The target was a DHFR domain-containing protein from Eubacteriales.

Target sequence: MHKFEPLTAVVLVDNNMGIGSGSDILFHCRPFREQQMRILANYPVIMGRTAYESFPWEKVPAMWCSRILLLSSTAKPDGRAEIFRSVSELIDACPRRTMVFGGECTFKALLPYCSTIMACQADIELPADRRFPVALGKNKCWKVCERSKVLQGPHKLDVPCQFVTYARDIRVEPVRWPDGRANQLPTCG

Starting minibinder sequence: MKKMSEDDEIIEEQIKDKEKLLKKLQKELKELEKEEDPDEEEIERIKNAIIDTMVDILEYEALLSSR

Folding the sequences together gives this model.
Amino acid sequence: MHKFEPLTAVVLVDNNMGIGSGSDILFHCRPFREQQMRILANYPVIMGRTAYESFPWEKVPAMWCSRILLLSSTAKPDGRAEIFRSVSELIDACPRRTMVFGGECTFKALLPYCSTIMACQADIELPADRRFPVALGKNKCWKVCERSKVLQGPHKLDVPCQFVTYARDIRVEPVRWPDGRANQLPTCG
Amino acid sequence: MKKMSEDDEIIEEQIKDKEKLLKKLQKELKELEKEEDPDEEEIERIKNAIIDTMVDILEYEALLSSR
Repeated sequence: MHKFEPLTAVVLVDNNMGIGSGSDILFHCRPFREQQMRILANYPVIMGRTAYESFPWEKVPAMWCSRILLLSSTAKPDGRAEIFRSVSELIDACPRRTMVFGGECTFKALLPYCSTIMACQADIELPADRRFPVALGKNKCWKVCERSKVLQGPHKLDVPCQFVTYARDIRVEPVRWPDGRANQLPTCG
Repeated sequence: MKKMSEDDEIIEEQIKDKEKLLKKLQKELKELEKEEDPDEEEIERIKNAIIDTMVDILEYEALLSSR
């Protein structure tokens, strides 16, 4: 219980691994937003500053979120998040079953500690200035272990998407551990 | 979008109705979670309704921003 458990990354990607833009283009994916809200209610969640500041907190009910772990060297306390100033500090404090919401820099820093990626893959390509650091479906370290059916929301701005769960192939590259240990098996699903 | 249309007013009314529902659902959840033997199925149903309501609000707000 007080020991490190490998992380799960949770991400929405377009056809070119795009994950975000401060742009005016609305990327509407109801299934992914529902997943995010469900995860926030049931799991500890790590967010970087960009993801944290862009999240629509004013619409999230009071006491909805389990724990929010904010990885930021500069963020000020705001009563919502527990703030960690470094990856080492965060990893030493992580509870079990912790999820990672990103953004790009946070994924880059924390993916070595992840055993699982829960990707929502949207069938669109938009101008993006931030990308997921692994080419899902092509990278040999990450293997598909589960796929949903293709989902299409009823809204005209919805794009087709599919949930795809990837597991780290620990034979190719083991999970990084806070004390250098490896061999924790990935969790699928 | 500098001036609201009639469609925008309908969307804003939907948001207000959903925000009222969200507050009501939050109160119901809080009361159920206080019980010594909480009804886990009812709690789950209310949590799912909260999620649907939050996402409805976010979708309506995205529509307003895109107009």

All structures and shifts in binding described here were computed predictions, and none was checked by experiment.

## Candidate 1: Q26M+V55E

The first candidate, Q26M+V55E, scored far below the starting design and was dropped. Originally, binder Q26 touched target P61 and hydrogen-bonded to the backbone of target A62, while binder V55 nestled against target R30, R33 and E34. The mutant could not be placed reliably on the target. A glutamate pressed against E34 may have been repelled, but the two mutations came together, so neither could be singled out.

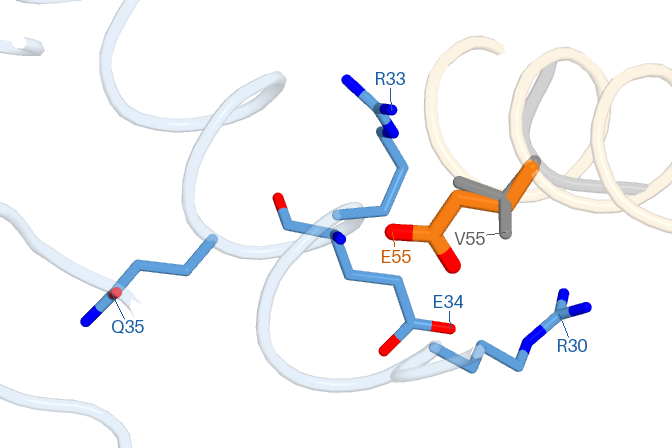
V55E laid onto the earlier design's pose near target R30, R33 and E34, with the old side chain gray, the new one orange and target residues blue. The close-ups each come from a single predicted structure, whose polar contacts are dashed; a bond that most other predictions lack is treated as absent in the text.

## Candidate 2: M54D+L63I

Next came M54D+L63I, which also scored far below the start and was discarded. On the binder's second helix, M54 had sat among target M37, P61 and W64, and L63 had rested on target H155. No trustworthy arrangement of the new complex emerged. Burying a charged aspartate in such greasy surroundings was the likelier problem, although L63I may have contributed.

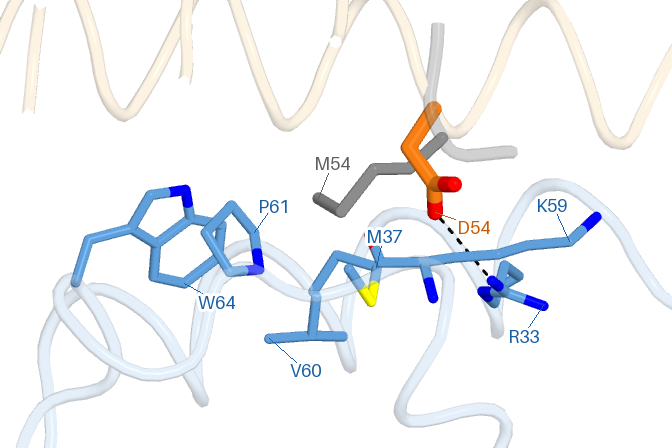
M54D among target residues including M37, P61 and W64.

## Candidate 3: K30I+N48E

K30I+N48E scored above the start and became the best design so far. Position 30, on the binder's first helix, made no lasting contact with the target as either lysine or isoleucine. On the second helix, N48 had only grazed target R38, whereas the longer, negatively charged glutamate formed a salt bridge with it. That pairing was the natural explanation, though it was never tested alone. Both mutations were carried forward.

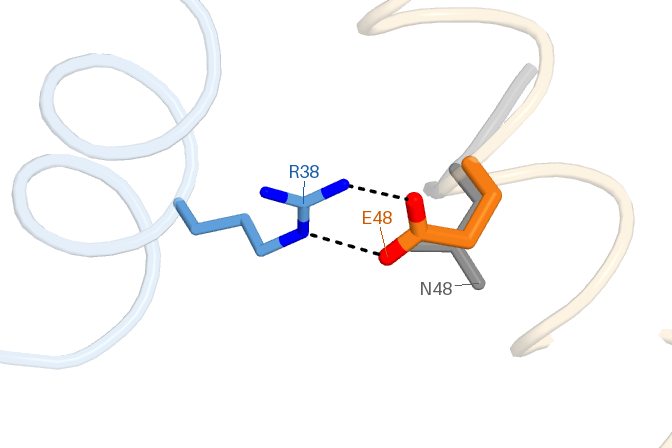
N48E beside target R38.

## Candidate 4: I51F

With I51F, the binder scored below the best design so far, so isoleucine stayed. Phenylalanine met the same target residues: E34, M37, R38 and W64. Around it, binder M54 gained contact with target V60, and binder V55 and L58 with target M37, but binder D52 and E59 lost their salt bridges to target R30. The bulky ring perhaps nudged the helix, and the extra packing apparently did not repay the cost.

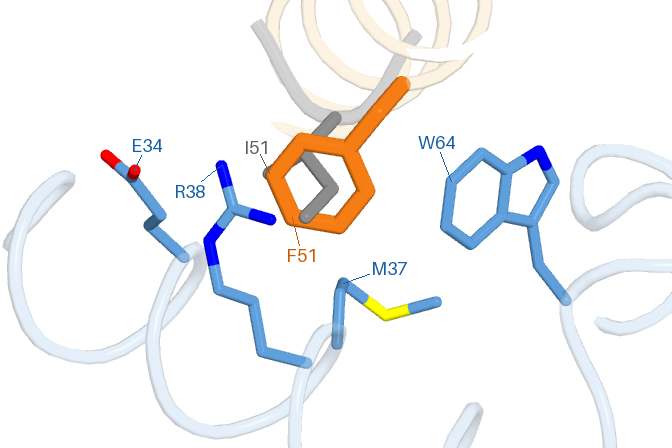
I51F with target E34, M37, R38 and W64.

## Candidate 5: K47W+A62R

The pair K47W+A62R scored far below the best design so far and was set aside. Binder K47 had just brushed target W64, and binder A62 had done the same with target H28. The mutant's placement was too uncertain to read contacts from. Both replacements were larger, so crowding at either site was plausible, but the cause remained unresolved.

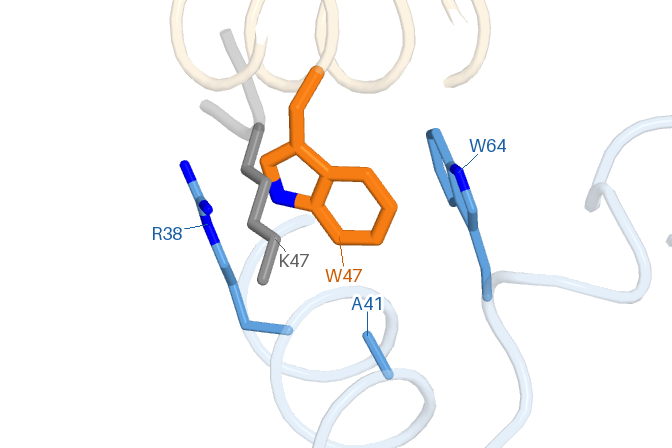
K47W near target R38, A41 and W64.

## Candidate 6: E61D

E61D scored about level with the best design so far and was not kept. Binder E61 had lain against target K59 and formed a salt bridge with it, while sitting near the like charge of target E58. The shorter aspartate hardly reached K59, and binder M54 picked up target V60. Losing an attraction may have been offset by easing a repulsion and adding that packing.

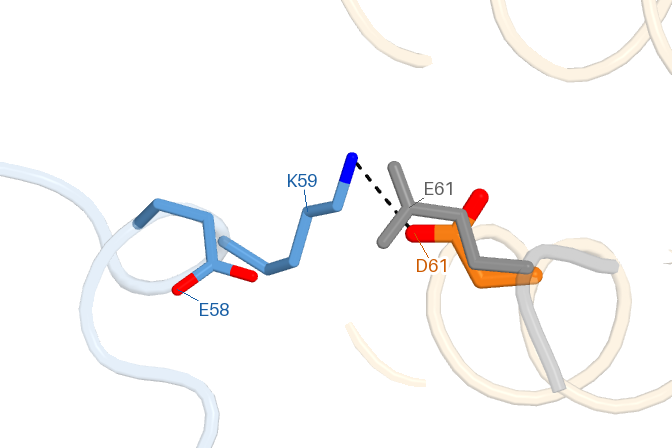
E61D next to target E58 and K59.

## Candidate 7: I50M

Then came I50M, which scored above the best design so far and took its place. Both isoleucine and methionine leaned on target W64, so the partner stayed the same, but binder M54, a helical turn away, now also met target V60. Flexible, unbranched methionine may have fitted the tryptophan ring more comfortably. The V60 contact was hardly a full explanation, since it had also appeared in candidates that brought no gain.

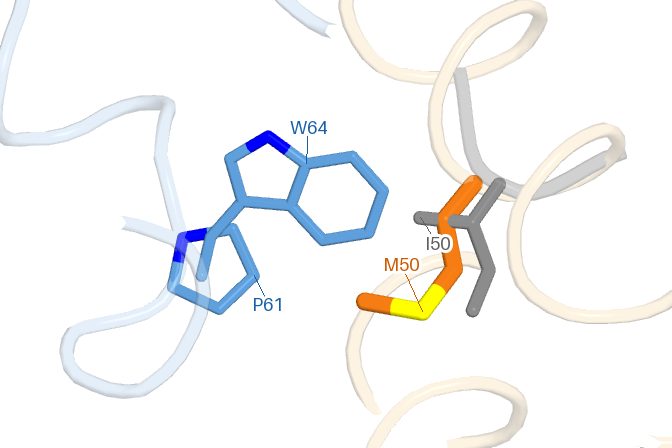
I50M with target P61 and W64.

## Candidate 8: I51Q

The mutation I51Q scored below the best design so far and was rejected. Glutamine kept isoleucine's contacts with target M37, R38 and W64 but let go of E34. Binder E48 also lost its salt bridge to target R38, and binder D52 lost both its salt bridge and its backbone hydrogen bond to target R30. Together with I51F, this suggested that a compact hydrophobic residue here seated the helix so that nearby charges could pair.

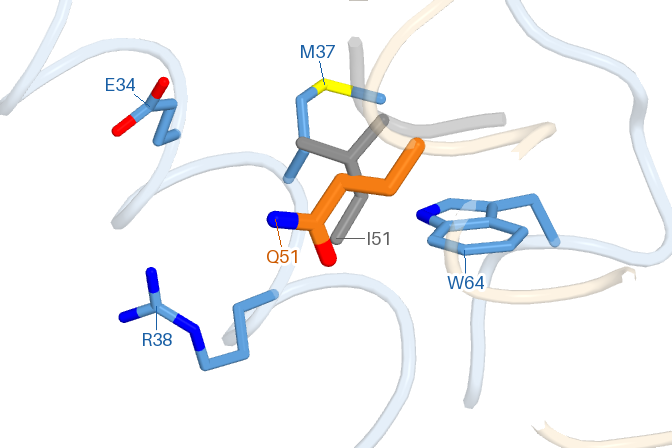
I51Q surrounded by target E34, M37, R38 and W64.

## Candidate 9: I30L

I30L left the score essentially where it was, and isoleucine remained. Binder I30 had no persistent partner on the target, and leucine only skimmed target M63. Exchanging similar side chains at the rim of the interface seemed to matter little.

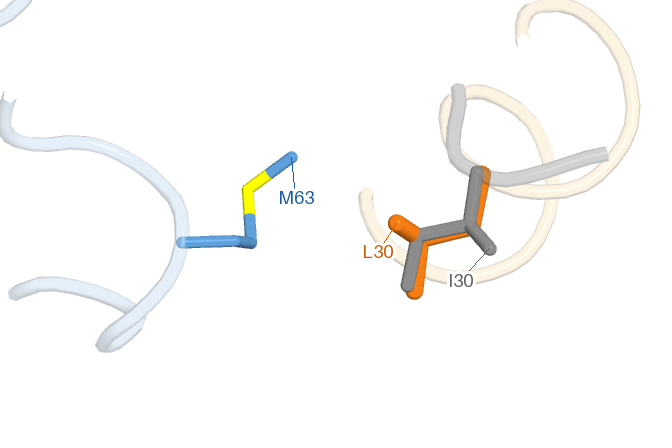
I30L near target M63.

## Candidate 10: L58Y+E59D

Together, L58Y+E59D scored on a par with the best design so far, and neither was adopted. Binder L58 had touched target R33, P56 and K59. Tyrosine kept R33 and P56, exchanged K59 for target I25, and added a hydrogen bond to R33. At binder position 59, aspartate retained glutamate's salt bridge to target R30 and contact with H155, and still sat near the negative D158. Either both mutations were roughly neutral or their effects cancelled.

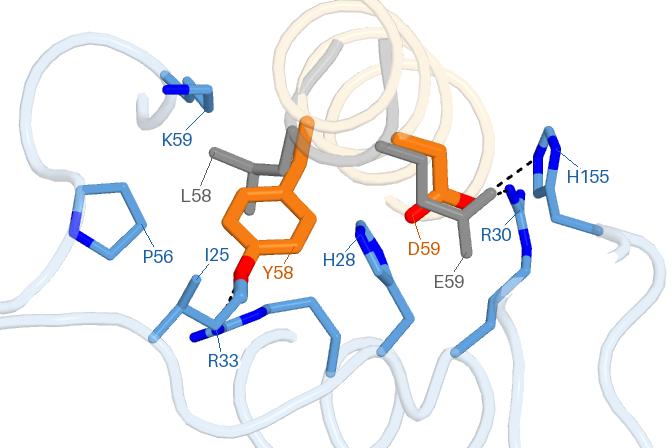
L58Y+E59D with target residues including I25, R30, R33, P56 and H155.

## Candidate 11: E59M

E59M scored above the best design so far and was carried forward. Binder E59 had formed a salt bridge with target R30 and touched H155, but it also lay close to target D158. Methionine gave up the bridge and settled against target H28, H155 and D158. Why might losing a salt bridge help? Probably because a neutral side chain removed the repulsion from D158, which aspartate had not done, and supplied packing in its place.

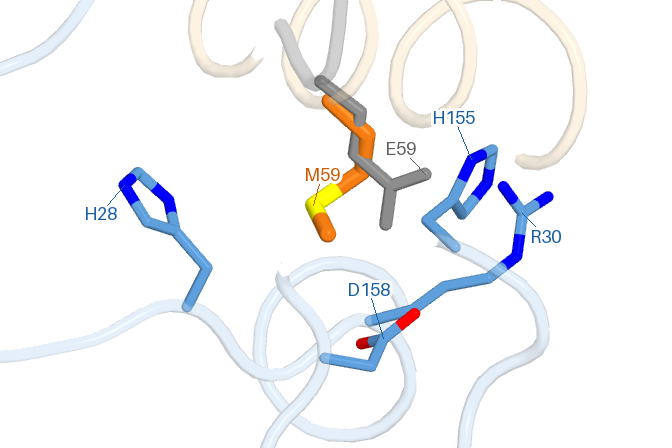
E59M among target H28, R30, H155 and D158.

## Candidate 12: D52H

For D52H, the score was much the same as for the best design so far, so aspartate stayed. Binder D52 had paired with target R30 while lying near the like charge of target E34. Histidine preserved the backbone hydrogen bond to R30, lost the salt bridge, and hydrogen-bonded to E34. It looked like an even trade.

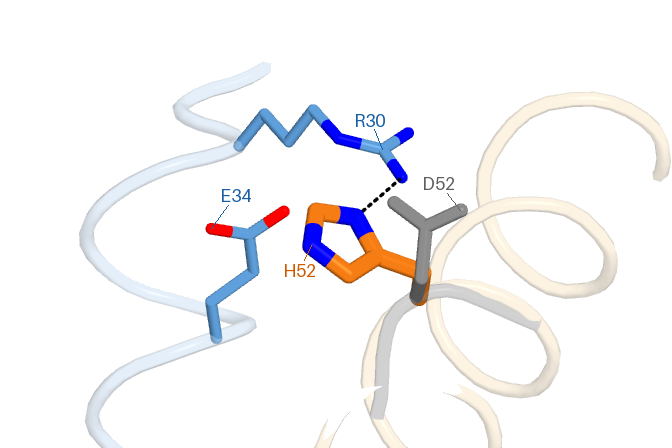
D52H with target R30 and E34.

## Candidate 13: Q26A

Q26A scored neither clearly above nor below the best design so far and was not retained. By this stage, binder Q26 lay against target P61 and M63. Alanine held on to P61, while binder I30 took up contact with M63. The glutamine side chain thus appeared dispensable, which hinted, without proof, that V55E had been the larger problem in the first candidate.

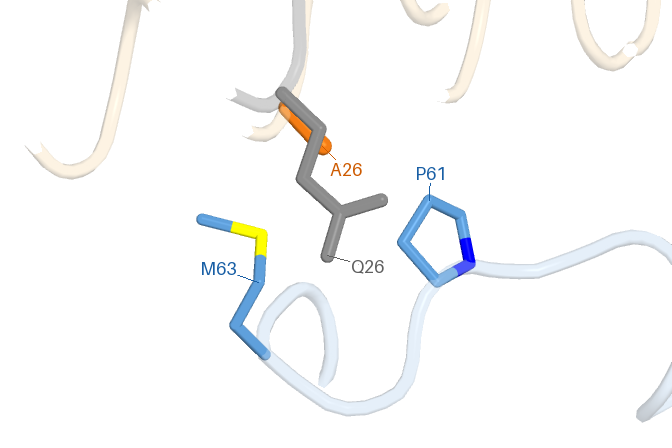
Q26A beside target P61 and M63.

## Candidate 14: L58I

The swap L58I roughly tied with the best design so far, and leucine was kept. Both side chains contacted target R33, P56 and K59. Moving the branch point preserved size and hydrophobicity, which was apparently enough for this patch.

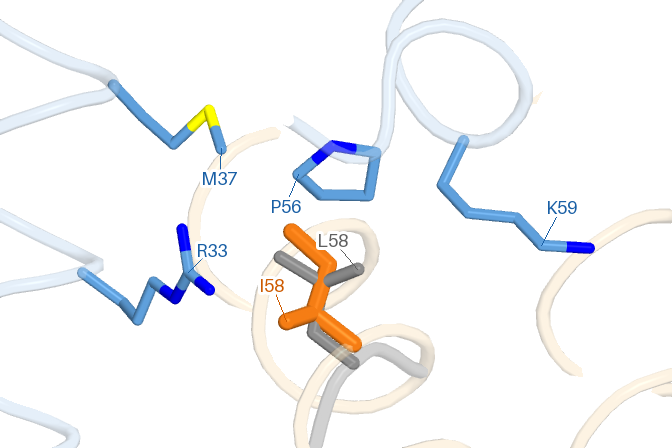
L58I with target R33, M37, P56 and K59.

## Candidate 15: L58W

At the same position, L58W scored below the best design so far and was dropped. Tryptophan kept leucine's contacts with target R33, P56 and K59 and also reached M37 and F55. Elsewhere, binder L63 gained target H155, but binder Q26 lost target M63 and binder A62 lost target H28. The large double ring may have shifted the binder, disturbing both helices for the sake of a local fit.

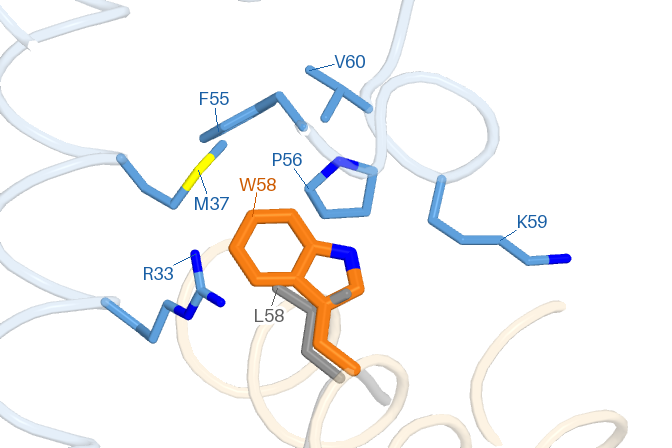
L58W among target residues including R33, M37, F55, P56 and K59.

## Candidate 16: I57Q

I57Q scored about even with the best design so far and was not taken up. Glutamine lay along target K59 just as isoleucine had, and binder M59 gained contact with target R30. Lysine offers a hydrocarbon stem and a charged tip, which may explain why either a greasy or a polar neighbour served.

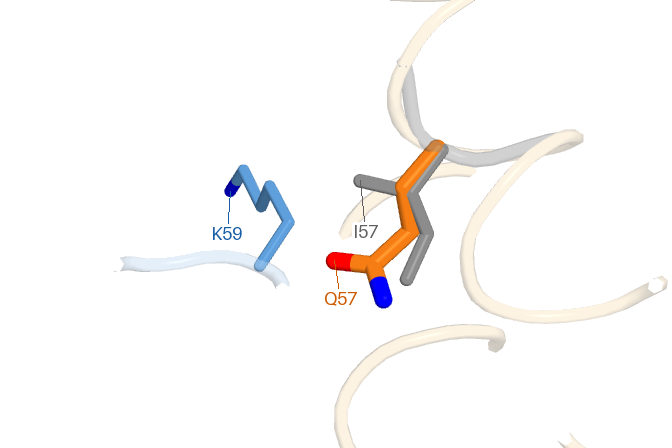
I57Q next to target K59.

## The overall best design

The best design overall carried K30I+N48E+I50M+E59M. It scored far above the start, and its interface was predicted with confidence.

Final sequence: MKKMSEDDEIIEEQIKDKEKLLKKLQKELIELEKEEDPDEEEIERIKEAMIDTMVDILMYEALLSSR

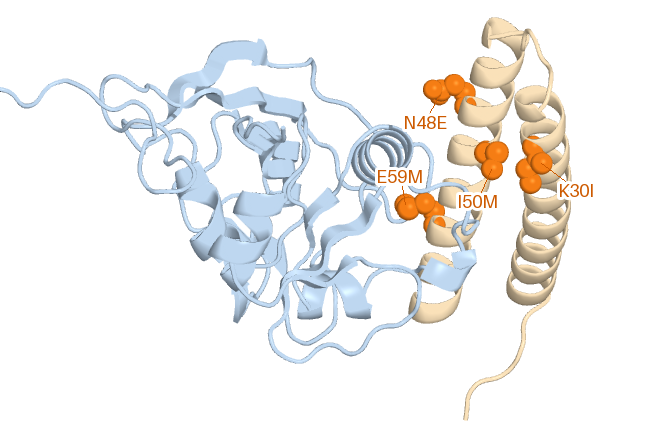
The whole final complex, with the target pale blue, the binder pale orange and the side chains that differ from the start as orange spheres.

So what did this target want from a binder? The predictions favored a hydrophobic stripe along the second helix. Binder M50, I51 and M54 covered the patch around target M37, P61 and W64, while binder V55 and L58 lay against target R33. Methionine was preferred to isoleucine at position 50, isoleucine to phenylalanine or glutamine at 51, and either leucine or isoleucine suited 58.

Around that stripe, the favored design paired acids with the target's bases: binder E48 with target R38, binder D52 and D56 with target R30, and binder E19 and E61 with target K59. At binder position 59, close to target D158, neutral methionine was favored over an acid. Positions 26, 30, 52, 57 and 61 each tolerated a substitution with little predicted effect.

The predictions argued against a bulky ring or a polar amide at 51 and against tryptophan at 58. More tentatively, because those mutations came in pairs, they also argued against acids at 54 or 55 and against larger side chains at 47 or 62.